# Fitting a nanobody to thiamin-phosphate pyrophosphorylase

How do you cover a surface where oily side chains sit right beside charged ones? Shielding the first kind from water is usually favorable, while shielding the second has a cost unless a polar partner is supplied. That is the problem posed by our site, a mostly helical patch on thiamin-phosphate pyrophosphorylase from Bacteroidales.

Here is the target: MTNLLFITHRTERYSYFESACMALEGGCKWIQLRMKDAPLEETEAVARRLKPLCKAQSAVLMIDDHVELAKKLRLDGVHLGRHDMPVEQARKVLGAGYIIGGTANTFEDIVRCYRAGADYLASVPFVLPQPNRI

And here is the starting nanobody: DVQLQASGGGSVQAGGSLRLSCVASQNLDLFQMLGWYRQVPGSQRERVALIIDEKIDYAGSVEGRFTISRDNAKNSIYLQMNNLKPEDSAVYYCRATNSEIYWGQGTQVTVSS

Predicted structure:
């Protein structure tokens, strides 16, 4: 059952890691790690710390943009924006066992992303599940 | 294997104080999250206080009255409860989280008006 999605953010009081921990405490089962403008090594460090906590609480851990990091750390998946790696390329890198989310704002984007192998699509302000393939 | 043993509960008049203790069978540095929760019969467990690394977070209803702390040398987590109110009456549970979630057995706190 898909419940709340939490996209990580930093506040004056809480780091990205701490905010994700609070979301997990609040019952969130879907965490998307997004660290705007952070160096890759900082993002990797947070992902490594979040993975076991998400596992303990039966939560999905996705990462924004960083396809190779998702593979390296064996996360649950990746979310790709319009200017990130194309979905088709990400599927080739990750294979069948990862969740790949795309971003779509037009009908043409929706069709293109699903044909490329996306499992879900997001547009502002909501997420669109993949339609049946009939 | 991790065991958590909670103690320190009891009965107290409103306005009084109690200190809860939770002793872990393992070093506290093995856990990323440590906390105290409470449960009134018929309700879900609710968060009272958390330690995440060095950051501490309190439920709004207890902020300013309760203080969570830890003593790594004694593998212990504490909850100092001051200015207790009848609505603080509950079973209090300690919790530790790493790749798994561990709960203490609970200790009853009863605050009479």
């Amino acid at each position: 059952m898909t419940n709340l999605l939490f996209i990580t953010h930093r506040t004056e009081r809480y780091s990205y890691f701490e905010s994700a921990c609070m979301a997990l405490e609040g019952g969130c089962k879907w965490i998307q790690l997004r660290m705007k403008d952070a160096p890759l090594e900082e993002t990797e460090a947070v992902a490594r710390r979040l993975k076991p906590l998400c596992k303990a609480q039966s939560a999905v851990l996705m990462i924004d943009d960083h396809v190779e990091l998702a593979k390296k750390l064996r996360l649950d998946g990746v979310h790709l924006g319009r200017h990130d790696m194309p979905v088709e390329q990400a599927r080739k890198v990750l294979g069948a066992g990862y969740i790949i989310g795309g971003t779509a704002n037009t009908f043409e984007d929706i069709v293109r992303c699903y044909r490329a192998g996306a499992d879900y699509l997001a547009s502002v302000p909501f997420v669109l599940p993949q339609p049946n393939r009939i | 294997d991790v065991q958590l043993q909670a103690s320190g509960g009891g009965s107290v008049q409103a306005g009084g104080s109690l200190r809860l203790s939770c002793v872990a069978s393992q070093n506290l540095d093995l856990f990323q999250m440590l906390g105290w929760y409470r449960q009134v019969p018929g309700s879900q467990r609710e968060r009272v206080a958390l330690i995440i690394d060095e950051k501490i977070d309190y439920a709004g209803s207890v902020e300013g009255r309760f203080t969570i702390s830890r003593d790594n040398a004694k593998n212990s987590i504490y909850l100092q409860m001051n200015n207790l109110k009848p609505e603080d009456s509950a079973v209090y549970y300690c919790r530790a989280t790493n790749s798994e979630i561990y709960w203490g057995q609970g200790t009853q706190v009863t605050v009479s008006s």

Numbering runs sequentially along each chain, without an antibody scheme. The target's helices present Phe17, Glu18, Cys21, Met22 and Glu25 in one stretch, and Arg49, Pro52, Leu53, Ala56 and Gln57 in another. A loop adds Arg13 and Tyr14.

Every structure and every effect on binding we discuss is computed, with nothing measured. Each candidate is made from, and compared with, the best design so far, which we call the template.

## 1. D57S

We begin in the binder's CDR2 loop, where Asp57 hydrogen-bonds to target Tyr14 and rests against Met22. For D57S, the predicted affinity is compromised.

The candidate has no reliable bound arrangement to inspect. Serine is shorter and uncharged, so it may be a poorer partner for the tyrosine hydroxyl. We keep aspartate.

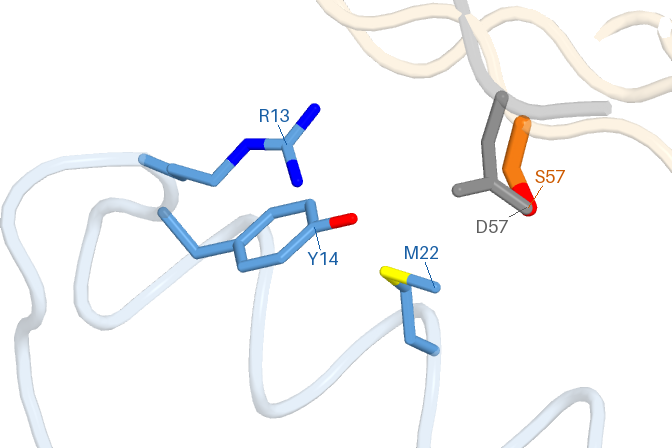
D57S is shown with target Arg13, Tyr14 and Met22, the old side chain in gray, the new one in orange and the target's residues in blue. Each close-up shows one of several predicted models, with close polar atoms joined by dashes; the description keeps to bonds found in a majority of the models.

## 2. I52V

Binder Ile52, also in CDR2, lies against target Cys21 and Met22. With I52V, affinity for the target will probably decrease.

Where the valine would sit is uncertain. It has one carbon fewer, and plausibly fills less of the space beside these sulfur-containing side chains. Isoleucine stays.

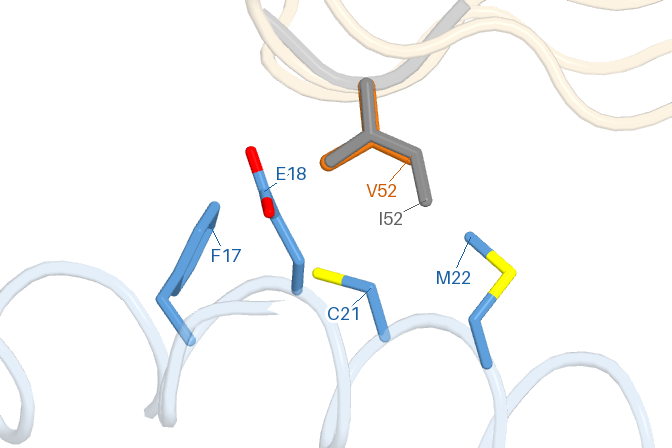
I52V is shown with target Phe17, Glu18, Cys21 and Met22.

## 3. I56W

In CDR2, Ile56 makes a backbone hydrogen bond to target Arg13. We make one change, I56W, and the computed outcome for binding is a decline.

No dependable pose emerges. A backbone bond requires no particular side chain, so the old contact does not explain the loss. The template stands.

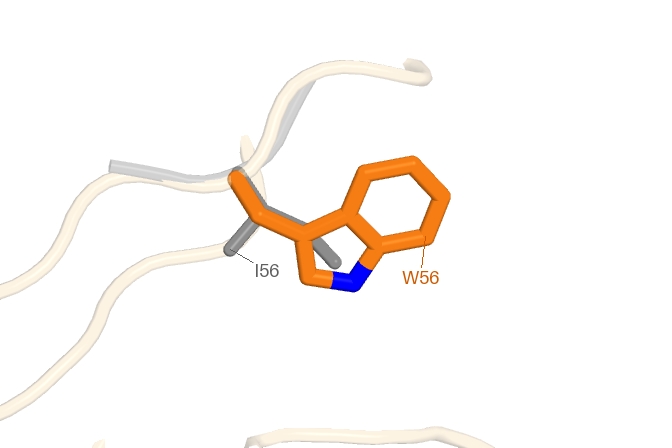
I56W is shown, with no target residue near enough to draw.

## 4. L50Y and I52V

Now take two CDR2 residues together: Leu50, which touches target Glu25, and Ile52, over Cys21 and Met22. Introduce L50Y with I52V and what you get is a large decline in predicted binding.

This candidate cannot be placed with confidence. Valine alone does less damage, which suggests that tyrosine adds to the cost, perhaps by crowding Glu25. Neither swap is kept.

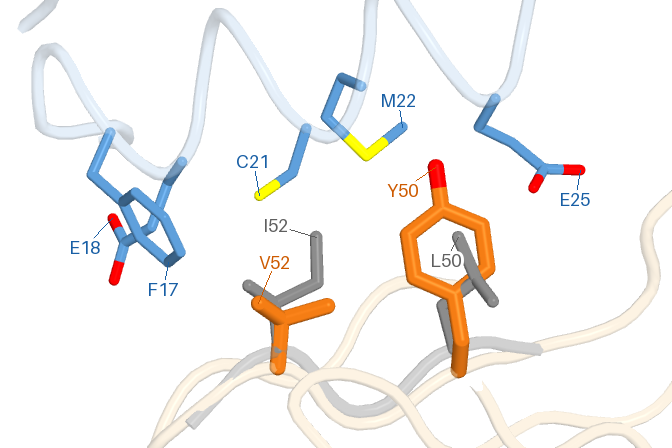
L50Y and I52V are laid onto the earlier design's pose, beside target Phe17, Glu18, Cys21, Met22 and Glu25.

## 5. Q32L and T97I

Gln32 in CDR1 leans on target Leu53, while Thr97 in CDR3 only grazes Leu53 and Gln57. The binder is modified through Q32L and T97I, and its predicted affinity rises.

Both new side chains sit against Leu53. Surrounding that leucine with hydrocarbon in place of polar groups probably helps, although we cannot divide the credit between the swaps. Both enter the template.

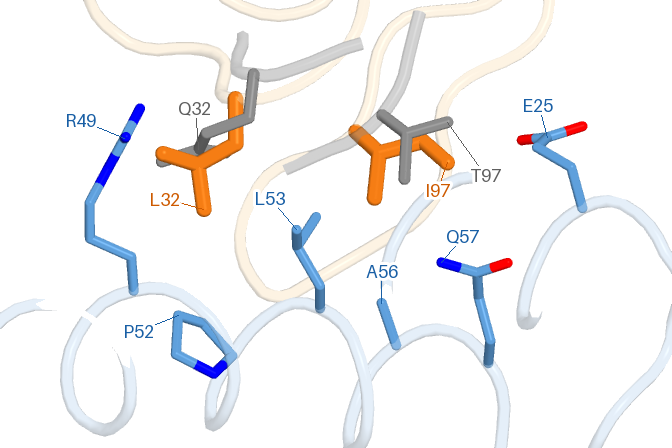
Q32L and T97I are shown with target Glu25, Arg49, Pro52, Leu53, Ala56 and Gln57.

## 6. R95A

Arg95 in CDR3 forms a salt bridge with target Glu25. For R95A, modelled affinity is severely compromised.

No convincing complex results. Alanine has neither the reach nor the charge for that bridge, so the glutamate may be left poorly compensated as the binder covers it. We retain arginine.

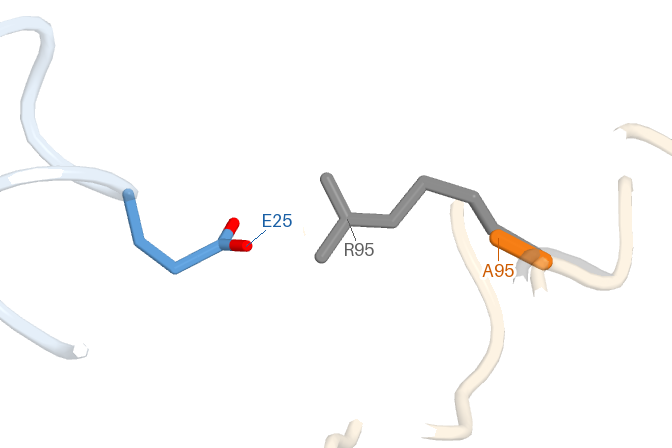
R95A is laid onto the earlier design's pose, beside target Glu25.

## 7. I56R

Back in CDR2, the current template's Ile56 only brushes target Arg13. In the event of I56R, affinity is expected to increase.

Yet the new arginine makes no lasting contact with the target, so contacts do not explain the gain. Perhaps this position faces water, which would suit a charged group better than isoleucine or tryptophan. Arg56 is carried forward.

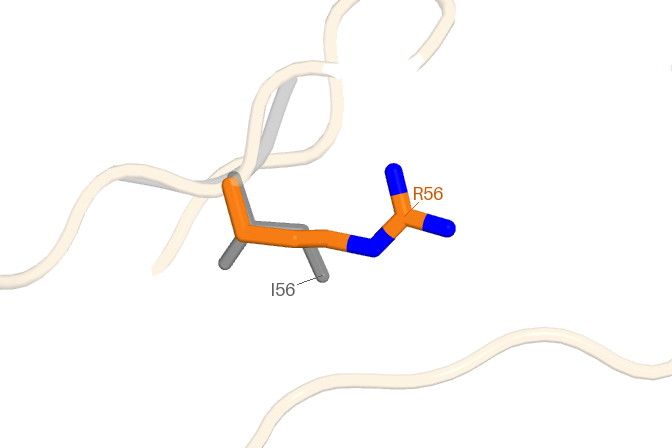
I56R is shown, with no target residue within drawing distance.

## 8. I97F

Binder Ile97 now sits against target Leu53. Introduce I97F and you get a steep decline in computed binding.

The pose becomes uncertain. Both side chains are hydrophobic, so the likely issue is shape: a broad, rigid ring may not fit where a compact branched chain does. Ile97 remains.

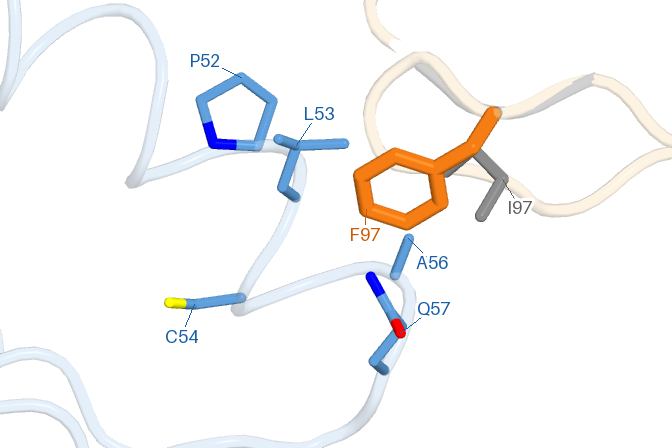
I97F is laid onto the earlier design's pose, beside target Pro52, Leu53, Cys54, Ala56 and Gln57.

## 9. S99D

Further along CDR3, Ser99 touches target Pro52. The change this time is S99D, and the predicted outcome is an improvement in binding.

Asp99 keeps the proline contact, and binder Leu32 gains one with target Phe17. No salt bridge appears for the new charge, so the benefit may come indirectly, from a small shift in how the loops sit. Asp99 joins the template.

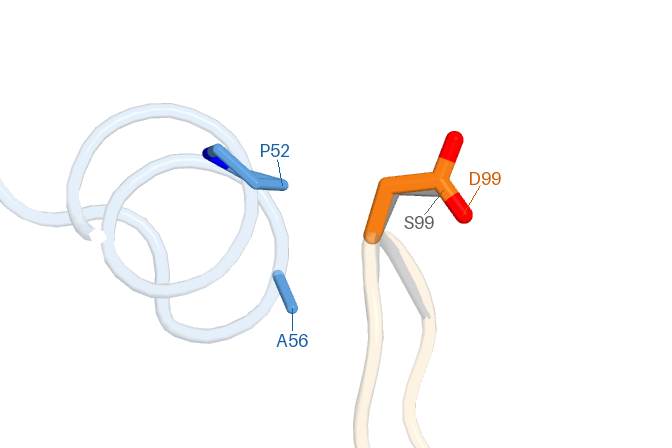
S99D is shown with target Pro52 and Ala56.

## 10. I52F and I97M

In this template, Ile52 contacts target Phe17 and Cys21, and Ile97 contacts Leu53. We modify the binder through I52F and I97M, and its modelled affinity falls sharply.

There is no trustworthy pose to tell us why. The ring may be too bulky, or flexible methionine may fit less snugly, and either or both could be responsible. We keep the two isoleucines.

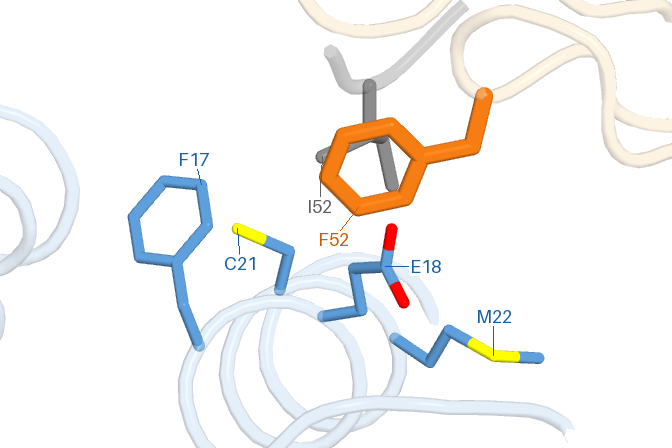
I52F is shown with target Phe17, Glu18, Cys21 and Met22.

## 11. I101V

Ile101 in CDR3 rests on target Ala56. For I101V, predicted affinity is essentially unaltered.

Valine still reaches Ala56, although binder Leu32 loses touch with target Phe17. The extra carbon seems dispensable here, and the result cautions us against giving that Phe17 contact too much weight. The template keeps Ile101.

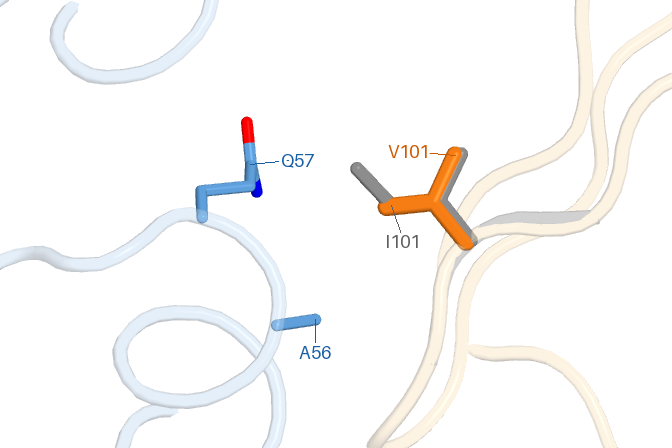
I101V is shown with target Ala56 and Gln57.

## 12. D57S

Binder Asp57 still hydrogen-bonds to target Tyr14 and touches Met22. With D57S on the present template, affinity will probably decrease, as it does on the starting design.

This time we can inspect the contacts: serine stays against Met22 but loses the bond to Tyr14. That supports the idea that the hydrogen bond matters, and aspartate stays.

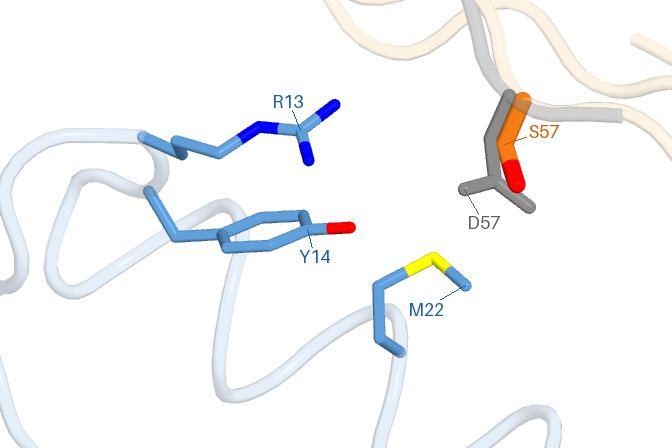
D57S is shown with target Arg13, Tyr14 and Met22.

## 13. D57H

What about a ring in place of Asp57, beside the same Tyr14 and Met22? The change is D57H, and the computed outcome for binding is a decline.

Histidine touches both target residues without making the hydrogen bond. Binder Ile52 gains contact with target Glu18, while Leu50 loses Met22. Binder Lys55 leaves Tyr14 and the like-charged Arg13 to form a salt bridge with Glu18. These gains apparently do not repay the losses, so the template is unchanged.

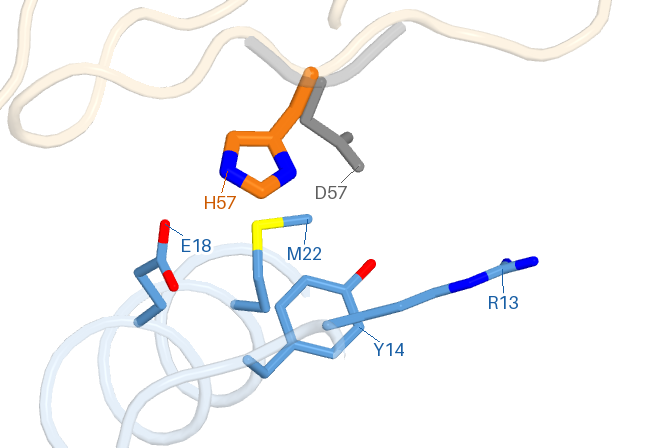
D57H is shown with target Arg13, Tyr14, Glu18 and Met22.

## 14. D57G

Glycine removes the side chain with which Asp57 meets target Tyr14 and Met22. Introduce D57G and what you get is a large drop in predicted binding.

Gly57 holds no persistent contact, and binder Leu50 again loses Met22. Binder Arg47 and Lys55 gain salt bridges to target Glu25 and Glu18, respectively, and Lys55 moves clear of Arg13, but this does not rescue the candidate. Losing both the hydrogen bond and the packing, perhaps with a looser backbone, could explain why glycine costs more than serine or histidine. We keep Asp57.

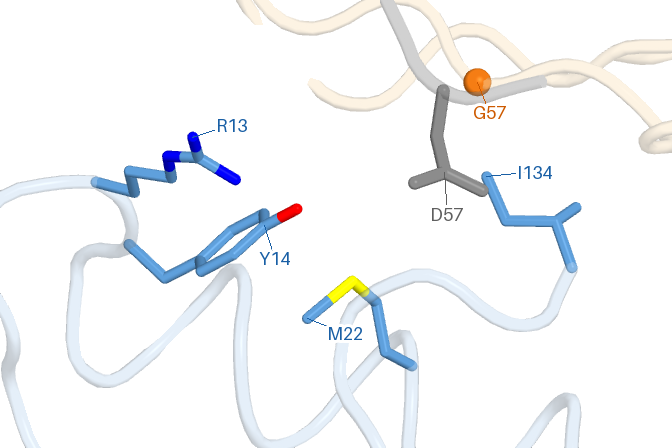
D57G is shown with target Arg13, Tyr14, Met22 and Ile134.

## 15. R95G

We return to binder Arg95 and its salt bridge with target Glu25. It is through R95G that the binder is modified, and its expected affinity falls steeply.

As with alanine, no reliable pose is found. Both swaps remove the long, positive side chain, which points to the lost bridge as the shared cause. Arg95 stays.

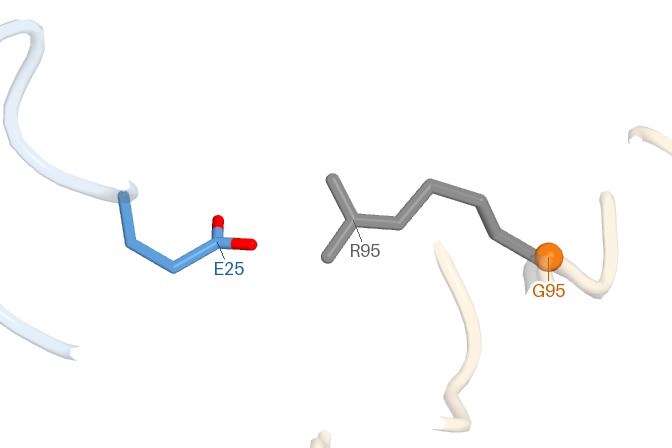
R95G is laid onto the earlier design's pose, beside target Glu25.

## What this target asks of a binder

The best design is candidate 9, which carries Q32L, I56R, T97I and S99D. It is predicted to bind far better than the starting nanobody, with a confidently modelled interface.

Here is its sequence: DVQLQASGGGSVQAGGSLRLSCVASQNLDLFLMLGWYRQVPGSQRERVALIIDEKRDYAGSVEGRFTISRDNAKNSIYLQMNNLKPEDSAVYYCRAINDEIYWGQGTQVTVSS

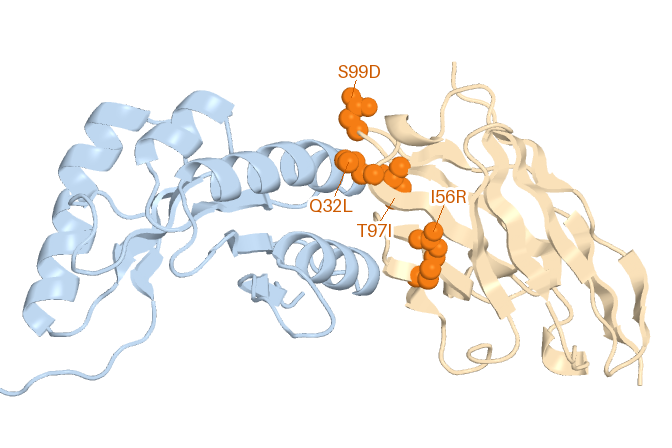
The final complex is shown with the target in pale blue, the binder in pale orange and the side chains that differ from the start as orange spheres.

The predictions favor two polar anchors on the binder. Arg95 supplies a long, positive partner for target Glu25, which also takes a hydrogen bond from framework Tyr37. Asp57 supplies a carboxylate for target Tyr14 while lying against Met22.

Around these anchors, they favor medium-sized aliphatic side chains: Ile52 against target Phe17 and Cys21, Leu50 against Met22 and Glu25, and the pair Leu32 and Ile97 around Leu53. Arginine at binder position 56 and aspartate at 99 are also preferred, for less clear reasons, while position 101 accepts isoleucine or valine.

They argue against giving up either anchor, even when salt bridges appear elsewhere, and against shortening Ile52. Be wary of aromatic bulk too: every candidate with a ring at binder position 50, 52, 56 or 97 is predicted to bind less well, although only at 56 and 97 is the ring tested alone.